# Mutating a nanobody against a Phaeodactylibacter protein

The target is the polymerase nucleotidyl transferase domain-containing protein from Phaeodactylibacter.

Target sequence: MEHSIFETNRTALQSICEKYRVSKLFAFGSVTTARFDYDKSDLDLMVELEHMPPIQKGEYLMAIWNELEQLFGRKVDLLTDQPIQNPYFRSEVFSTRQLIFDGQRKEVSC

Starting nanobody, numbered sequentially: QVQLQESGGGLVQAGGSLRLSCAASGSIFDDDLMGWYRQAPGKEREFVAAIDSDGDTKYADSVKGRFTISRDNAKNTVYLQMNSLKPEDTAVYYCAVLRFGGRLSAYWGQGTQVTVSS

The two are predicted to dock like this:
């Protein structure tokens, strides 16, 4: 087991997600496997935001993107919640993704 | 798949005005934002203004009240009217198209120099 890059940065990651009203953040692709190269690999993430006007959503997504790259010190490929058109990529994303932040757990006691 | 061409930069005296234009070619989606960023020497690129396809706008505090962004959807062109210019506005101004549906993407023009002399 390696320490997760997400656990190592948990406090800062949570702060970014709360600031920009992230409802869910997922990791997918190589970072979810033993093949992840901490020196070389891009970080593949998928983000869902709370509902907001499009101009606010765009501002927040760009800010999240920049702050995640600064936090993790590497290129981040950031997907949004729009439908994925390529069926092979869609299947890969949804079959490998792992939830790394859930903003709604704090609002709803299960 | 988006190419951007800026024009309208130049040298102007403090208190003066310039109008920047940015023509976009390629596929522009309804959810795309068009906007302007600027970068002064030795500083980080900073947000100036953005406009969506519905005409909603947002401005950086440093330019609000002096700059106006507008958009011609038929020509896929965005404009930045810059009034009451200050030496602090001196920078390379970049047009941007921000695409946040699906994979986040940013498309940038090559930039146009704006120099405001005192």
């Amino acid at each position: 087991m390696e320490h997760s890059i997400f656990e190592t940065n948990r406090t800062a990651l949570q702060s970014i997600c709360e600031k920009y009203r992230v409802s869910k953040l997922f990791a997918f692709g190589s970072v979810t496997t033993a093949r992840f190269d901490y020196d070389k690999s891009d970080l593949d993430l998928m983000v869902e935001l709370e509902h907001m006007p499009p101009i606010q959503k765009g501002e927040y997504l760009m800010a999240i993107w920049n702050e995640l790259e600064q936090l993790f010190g590497r290129k981040v490929d950031l997907l949004t919640d729009q439908p994925i058109q390529n069926p092979y990529f869609r299947s890969e994303v949804f079959s490998t993704r792992q939830l790394i932040f859930d903003g709604q757990r704090k609002e709803v006691s299960c | 798949q988006v190419q951007l061409q800026e024009s309208g930069g130049g040298l102007v005296q403090a208190g003066g005005s310039l109008r920047l234009s940015c023509a976009a070619s390629g596929s522009i989606f309804d959810d795309d934002l068009m906007g302007w960023y600027r970068q002064a020497p030795g500083k980080e690129r900073e947000f100036v203004a953005a406009i969506d396809s519905d005409g909603d706008t947002k401005y950086a505090d440093s330019v609000k009240g002096r700059f106006t962004i507008s958009r011609d959807n038929a020509k896929n062109t965005v404009y930045l009217q810059m009034n009451s210019l200050k030496p602090e506005d001196t920078a390379v101004y970049y047009c941007a198209v921000l695409r946040f549906g699906g994979r986040l993407s940013a498309y940038w023009g090559q930039g146009t120099q704006v120099t405001v002399s005192s």

All structures and changes in binding described here are predicted, not measured.

## Asp52 to Glu

Problem: The binder's Asp52, in CDR2, grazes target Ile55. Does Glu here make a better or a worse predicted binder?

Solution: A worse one, so the starting design remains the parent, the best design so far. Glu52 reaches target Pro54 and Ile55 and hydrogen-bonds to the latter's backbone, gains that do not explain the decline.

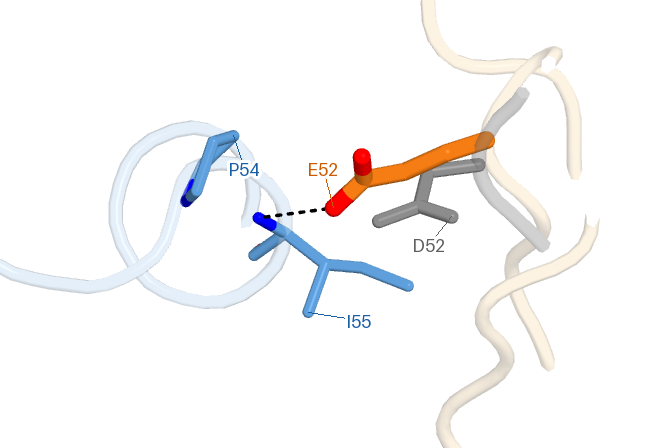
Asp52 to Glu, with the old side chain gray, the new one orange, and target Pro54 and Ile55 blue. Each close-up shows one of several predicted models, with close polar atoms joined by dashes; the text follows the consensus of the predictions, so the two can differ.

## Gly102 to His

Problem: Gly102, in CDR3, hydrogen-bonds through its backbone to target Thr80. After mutation to His, how well is the nanobody expected to bind?

Solution: Probably better, and this mutant becomes the parent. His102 keeps the backbone pairing and lies against target Ile84 and Phe89. Its ring likely covers a hydrophobic patch that glycine leaves bare.

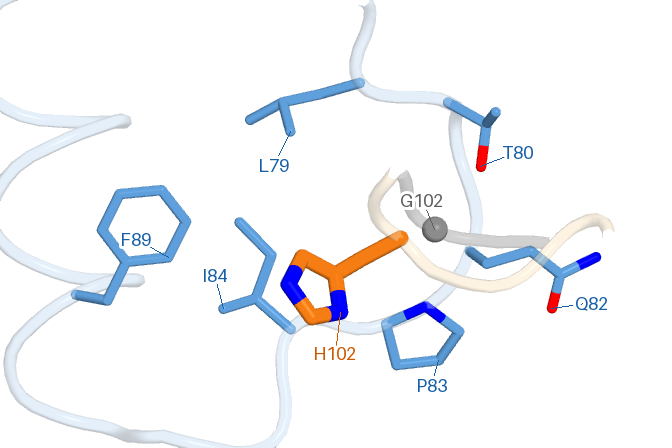
Gly102 to His, beside target Thr80, Ile84 and Phe89.

## Lys58 to Arg

Problem: Lys58, in CDR2, touches target Ile55 and Gln56 and forms a salt bridge with Glu59. With Arg, is predicted binding up, down or flat?

Solution: Flat, so the parent stays. Arg58 makes the same contacts, suggesting that either long, positive side chain serves.

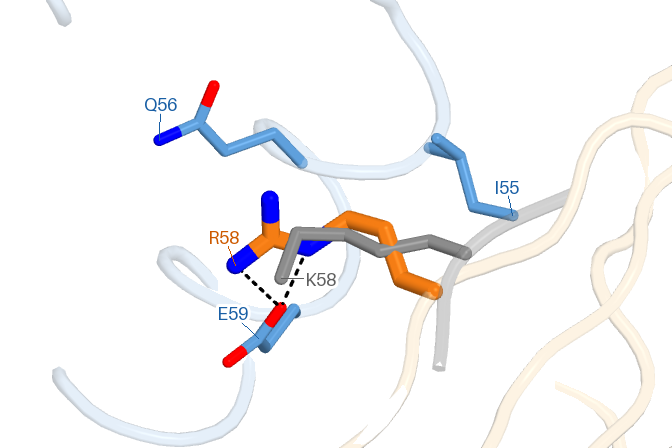
Lys58 to Arg, with target Ile55, Gln56 and Glu59.

## Ala106 to Val

Problem: Ala106, in CDR3, rests against target Met62. Would you expect Val to make a better or a worse binder?

Solution: A far worse predicted binder. Val106 meets target Trp65 as well as Met62, but the binder's Leu104 loses contact with target Thr80. The branched side chain may crowd the site and shift the loop.

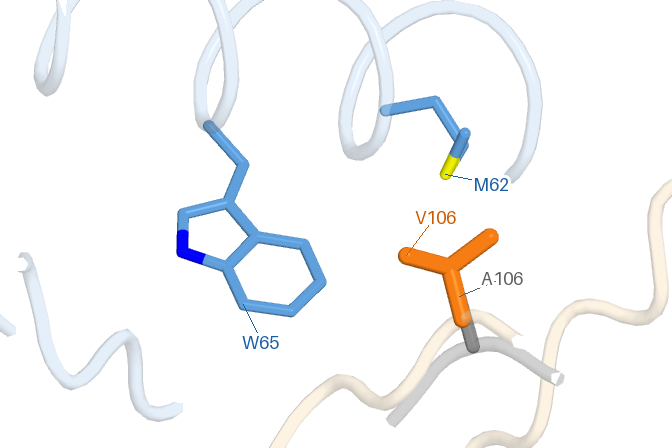
Ala106 to Val, with target Met62 and Trp65.

## Ile51 to Met

Problem: Ile51, in CDR2, only brushes target Ile55. How well should the Met mutant bind?

Solution: About as well as the parent, by prediction, so Ile stays. Met51 is just as peripheral, which probably explains the tolerance.

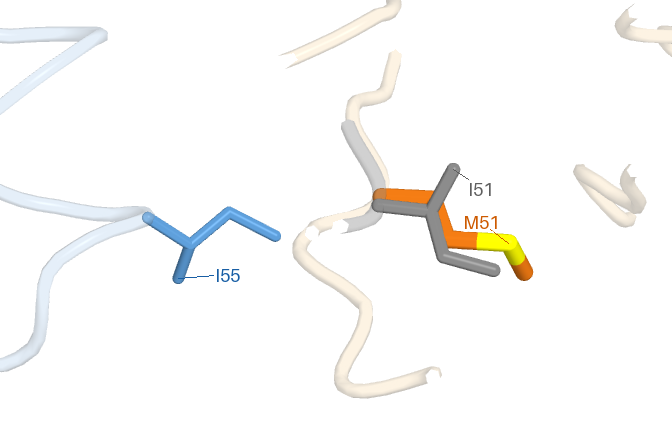
Ile51 to Met, near target Ile55.

## Leu33 to Asp

Problem: Leu33, in CDR1, leans on target Ile55. Up, down or flat: where does Asp leave predicted binding?

Solution: Flat, and Leu is retained. Asp33 only skims target Ile55 and Gly58, while binder Leu104 gains contact with target Leu78. The contact made by Leu33 appears dispensable.

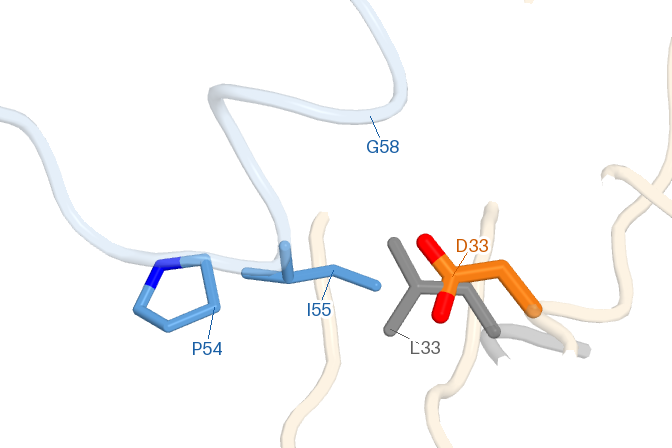
Leu33 to Asp, with target Pro54, Ile55 and Gly58.

## Asp56 to Leu

Problem: Asp56, in CDR2, hardly reaches target Ile55. Does Leu give a better or a worse predicted binder?

Solution: Neither; it stays comparable, and the parent is unchanged. Leu56 settles against target Ile55 as binder Asp52 loses that contact, possibly an even trade.

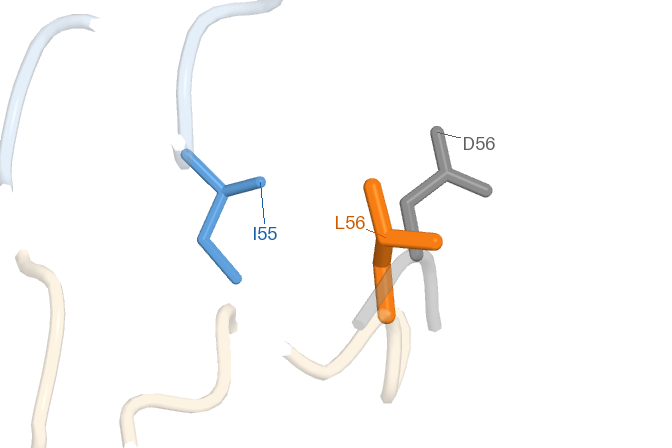
Asp56 to Leu, beside target Ile55.

## Leu98 to Phe

Problem: Leu98, in CDR3, sits against Gly58 and Met62 on a target helix. With Phe here, how well is the nanobody expected to bind?

Solution: Probably less well. Phe98 keeps target Met62 but not Gly58, and the binder's Ala106 and Trp108 lose contact with that methionine. The ring may be too bulky for this cluster.

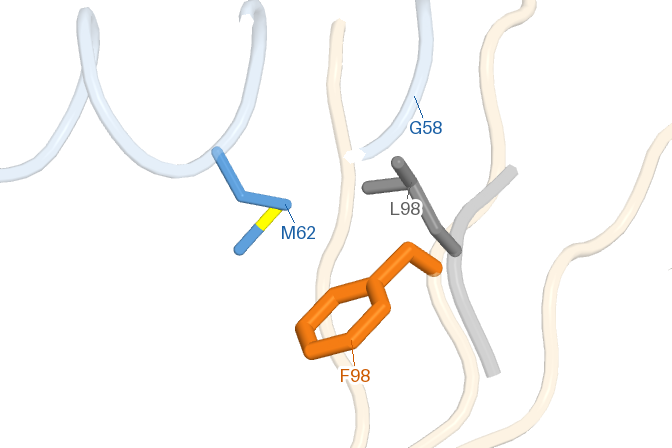
Leu98 to Phe, with target Gly58 and Met62.

## Arg103 to Ser

Problem: Arg103, in CDR3, forms a salt bridge with target Asp77 and lies along Leu79 of the same strand. With Ser, is modelled binding up, down or flat?

Solution: Sharply down. Ser103 merely grazes target Leu78 and Leu79. Losing both the charge pair and the long side chain's packing is the likely cause.

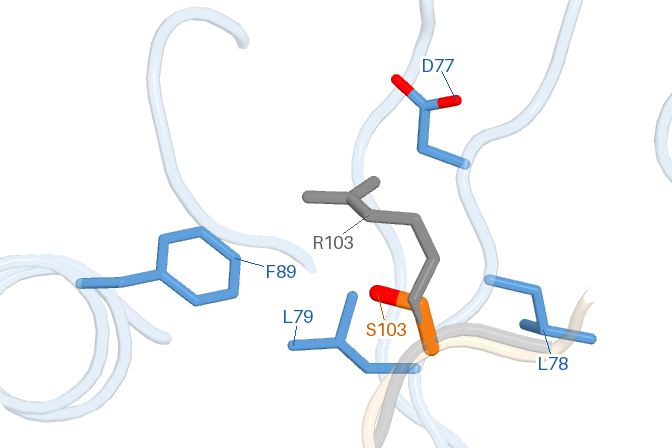
Arg103 to Ser, with target Asp77, Leu78 and Leu79.

## Leu33 to Arg

Problem: The parent's Leu33 contacts target Ile55. Can you judge whether Arg makes a better or a worse predicted binder?

Solution: A worse one. Arg33 touches target Pro54 and Ile55 and hydrogen-bonds to the proline's backbone, but binder Lys58 loses its salt bridge to target Glu59. Since Asp is tolerated here, added length or positive charge seems a likelier cause than the loss of leucine.

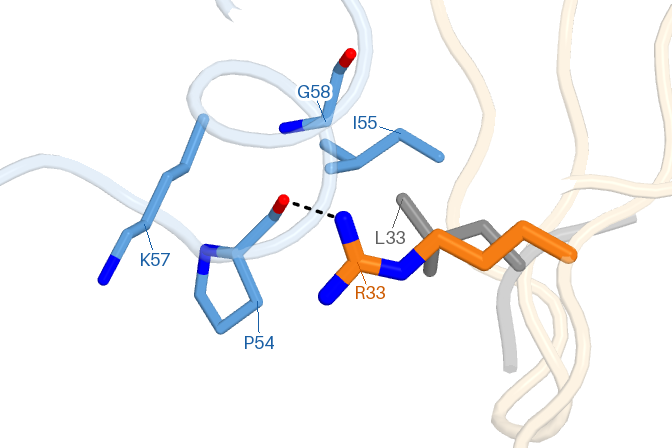
Leu33 to Arg, with target Pro54, Ile55 and Lys57.

## Leu33 to Val and Thr57 to Ser

Problem: Binder Leu33 rests on target Ile55, which Thr57 of CDR2 only brushes. After mutation to Val and Ser respectively, how well is the nanobody expected to bind?

Solution: Probably less well. Both positions keep similar contacts, but binder Lys58 no longer lies against target Ile55 and Gln56. CDR2 may shift, though neither mutation can be blamed individually.

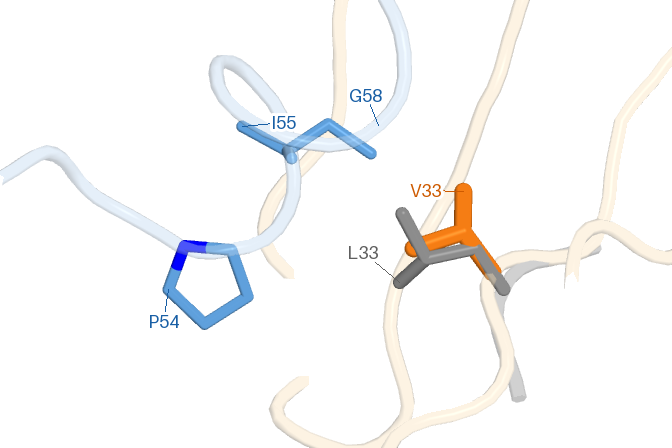
Leu33 to Val, with target Pro54, Ile55 and Gly58.

## Thr57 to Ser and Leu98 to Tyr

Problem: Binder Thr57 skims target Ile55, and binder Leu98 meets target Gly58 and Met62. With Ser57 and Tyr98, is predicted binding up, down or flat?

Solution: Down. Ser57 has no lasting contact, and Tyr98 retains only target Met62. This echoes Phe98 and suggests that rings fit poorly here, although Ser57 may contribute.

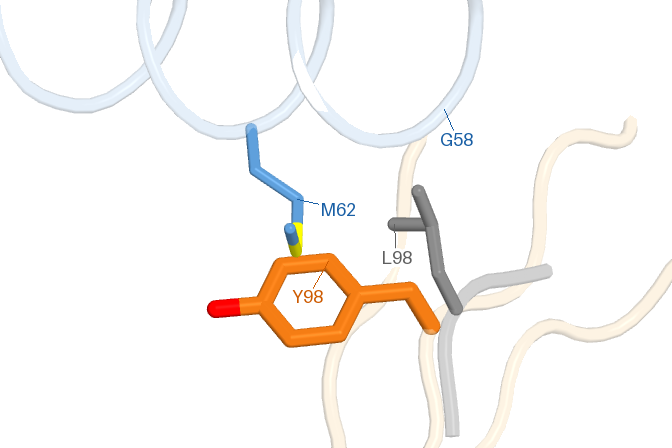
Leu98 to Tyr, with target Gly58 and Met62.

## Leu98 to Ile

Problem: The parent's Leu98 touches target Gly58 and Met62. Does its isomer Ile make a better or a worse predicted binder?

Solution: A better one, which becomes the parent, carrying His102 and Ile98. Ile98 keeps target Met62, and binder Leu104 now joins it there. A compact aliphatic shape may let the neighbors close around the methionine in a way the rings do not.

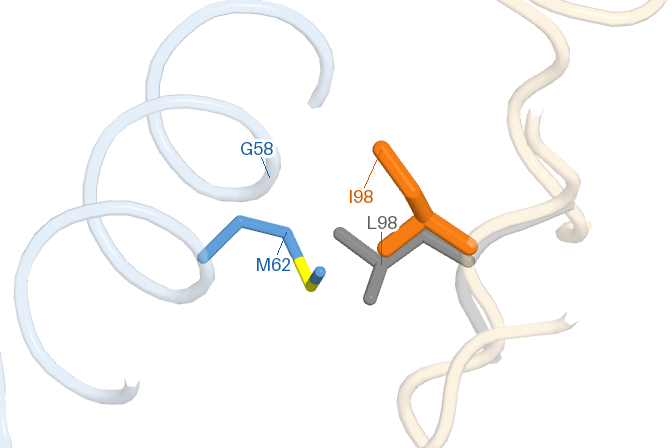
Leu98 to Ile, with target Gly58 and Met62.

## Gly101 to Arg

Problem: Gly101, in CDR3, hydrogen-bonds through its backbone to target Thr80. How well is the Arg mutant expected to bind?

Solution: Probably less well. Arg101 loses that bond and only brushes target Thr80 and Gln82. Its neighbors gain backbone bonds to the threonine, but binder His102 leaves target Ile84. Glycine's flexibility may help seat the loop.

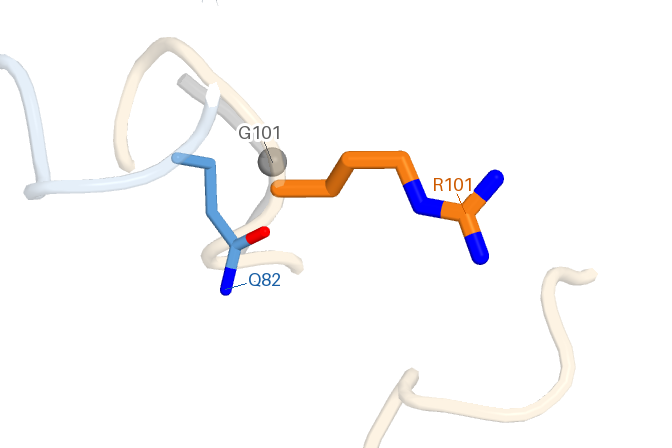
Gly101 to Arg, near target Gln82.

## Lys58 to Arg and Phe100 to Ile

Problem: Binder Lys58 touches target Ile55, Gln56 and its salt-bridge partner Glu59. Phe100, in CDR3, covers target Gly58 and Leu61. With Arg58 and Ile100, is computed binding up, down or flat?

Solution: Up, and both mutations enter the parent. Arg58 preserves the bridge, while Ile100 keeps the phenylalanine's contacts and adds target Lys57 and Thr80. Arg58 alone is neutral in an earlier parent, so a snugger fit of Ile100 is the likelier source of the gain.

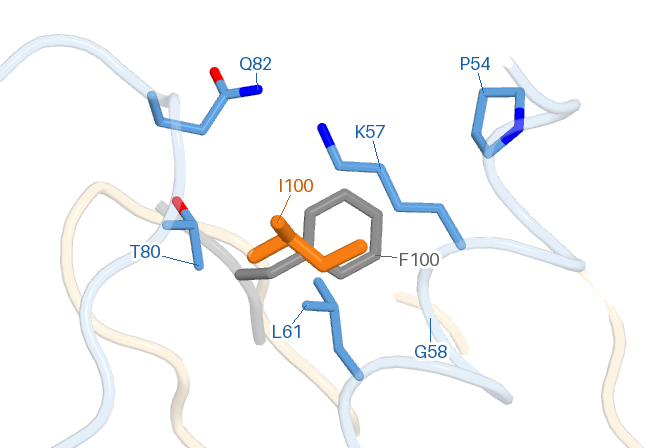
Phe100 to Ile, with target Lys57, Gly58, Leu61 and Thr80.

## Ile100 to Lys and Ala106 to Val

Problem: Binder Ile100 sits among target Lys57, Gly58, Leu61 and Thr80, and binder Ala106 touches target Met62. Do Lys100 and Val106 make a better or a worse predicted binder?

Solution: A worse one. Lys100 hydrogen-bonds to the backbone of target Pro54 but gives up target Lys57 and Thr80. Val106 stays on target Met62, which binder Leu104 loses. Val106 alone is harmful in an earlier parent, so the role of Lys100 is uncertain.

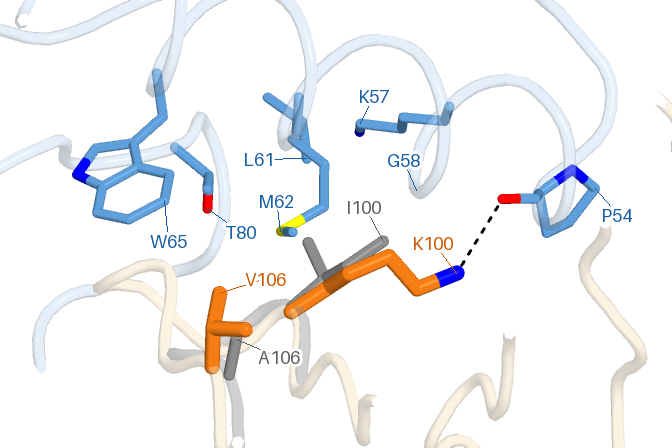
Ile100 to Lys and Ala106 to Val, with target Pro54, Leu61, Met62 and Thr80.

## Arg58 to Leu and Ala106 to Met

Problem: Binder Arg58 contacts target Ile55 and Gln56 and pairs with Glu59, while binder Ala106 meets target Met62. With Leu58 and Met106, how well is the nanobody expected to bind?

Solution: Probably less well. Leu58 touches the same residues but cannot form the salt bridge. Met106 adds target Trp65, which binder Leu104 loses. Lost charge, crowding or both could be responsible.

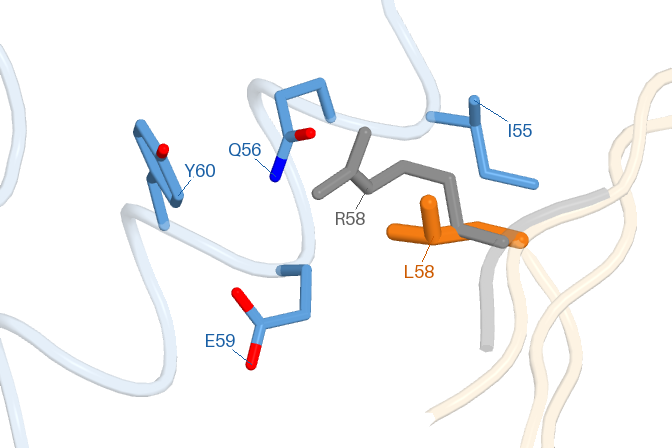
Arg58 to Leu, with target Ile55, Gln56 and Glu59.

## What the predictions favor

The best design carries Lys58 to Arg, Leu98 to Ile, Phe100 to Ile and Gly102 to His. It is predicted to bind far better than the starting nanobody, with a confidently modelled interface.

Final sequence: QVQLQESGGGLVQAGGSLRLSCAASGSIFDDDLMGWYRQAPGKEREFVAAIDSDGDTRYADSVKGRFTISRDNAKNTVYLQMNSLKPEDTAVYYCAVIRIGHRLSAYWGQGTQVTVSS

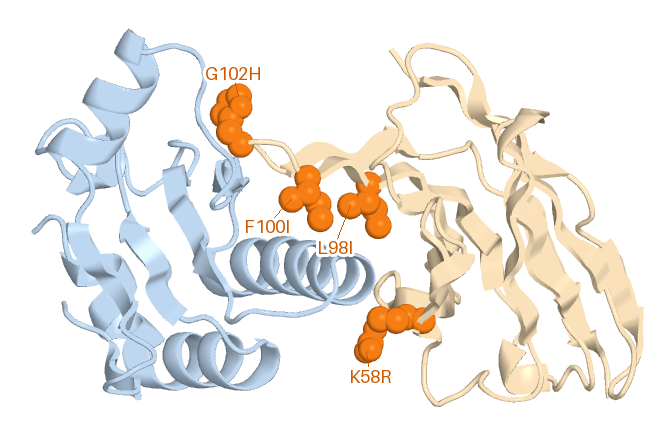
The final complex, with the target pale blue, the binder pale orange and the mutated side chains as orange spheres.

The predictions favor an interface carried by CDR3, whose backbone pairs with the target strand at Leu78 and Thr80. Along that loop, they favor glycine at 101, a histidine ring at 102 against target Ile84 and Phe89, and a long, positive side chain at 103 for target Asp77.

Against the target's helix, they favor isoleucine at binder positions 98 and 100 and a small alanine at 106, with binder Leu104 spanning target Leu61, Met62 and Trp65. In CDR2, either Lys or Arg at 58 supplies the salt bridge to target Glu59.

The binder changes to avoid, by prediction, are aromatic rings at 98, extra bulk at 106, loss of the arginine at 103, Arg at 33 or 101, and Glu at 52. Adding contacts around target Pro54 and Ile55 brings no predicted gain by itself.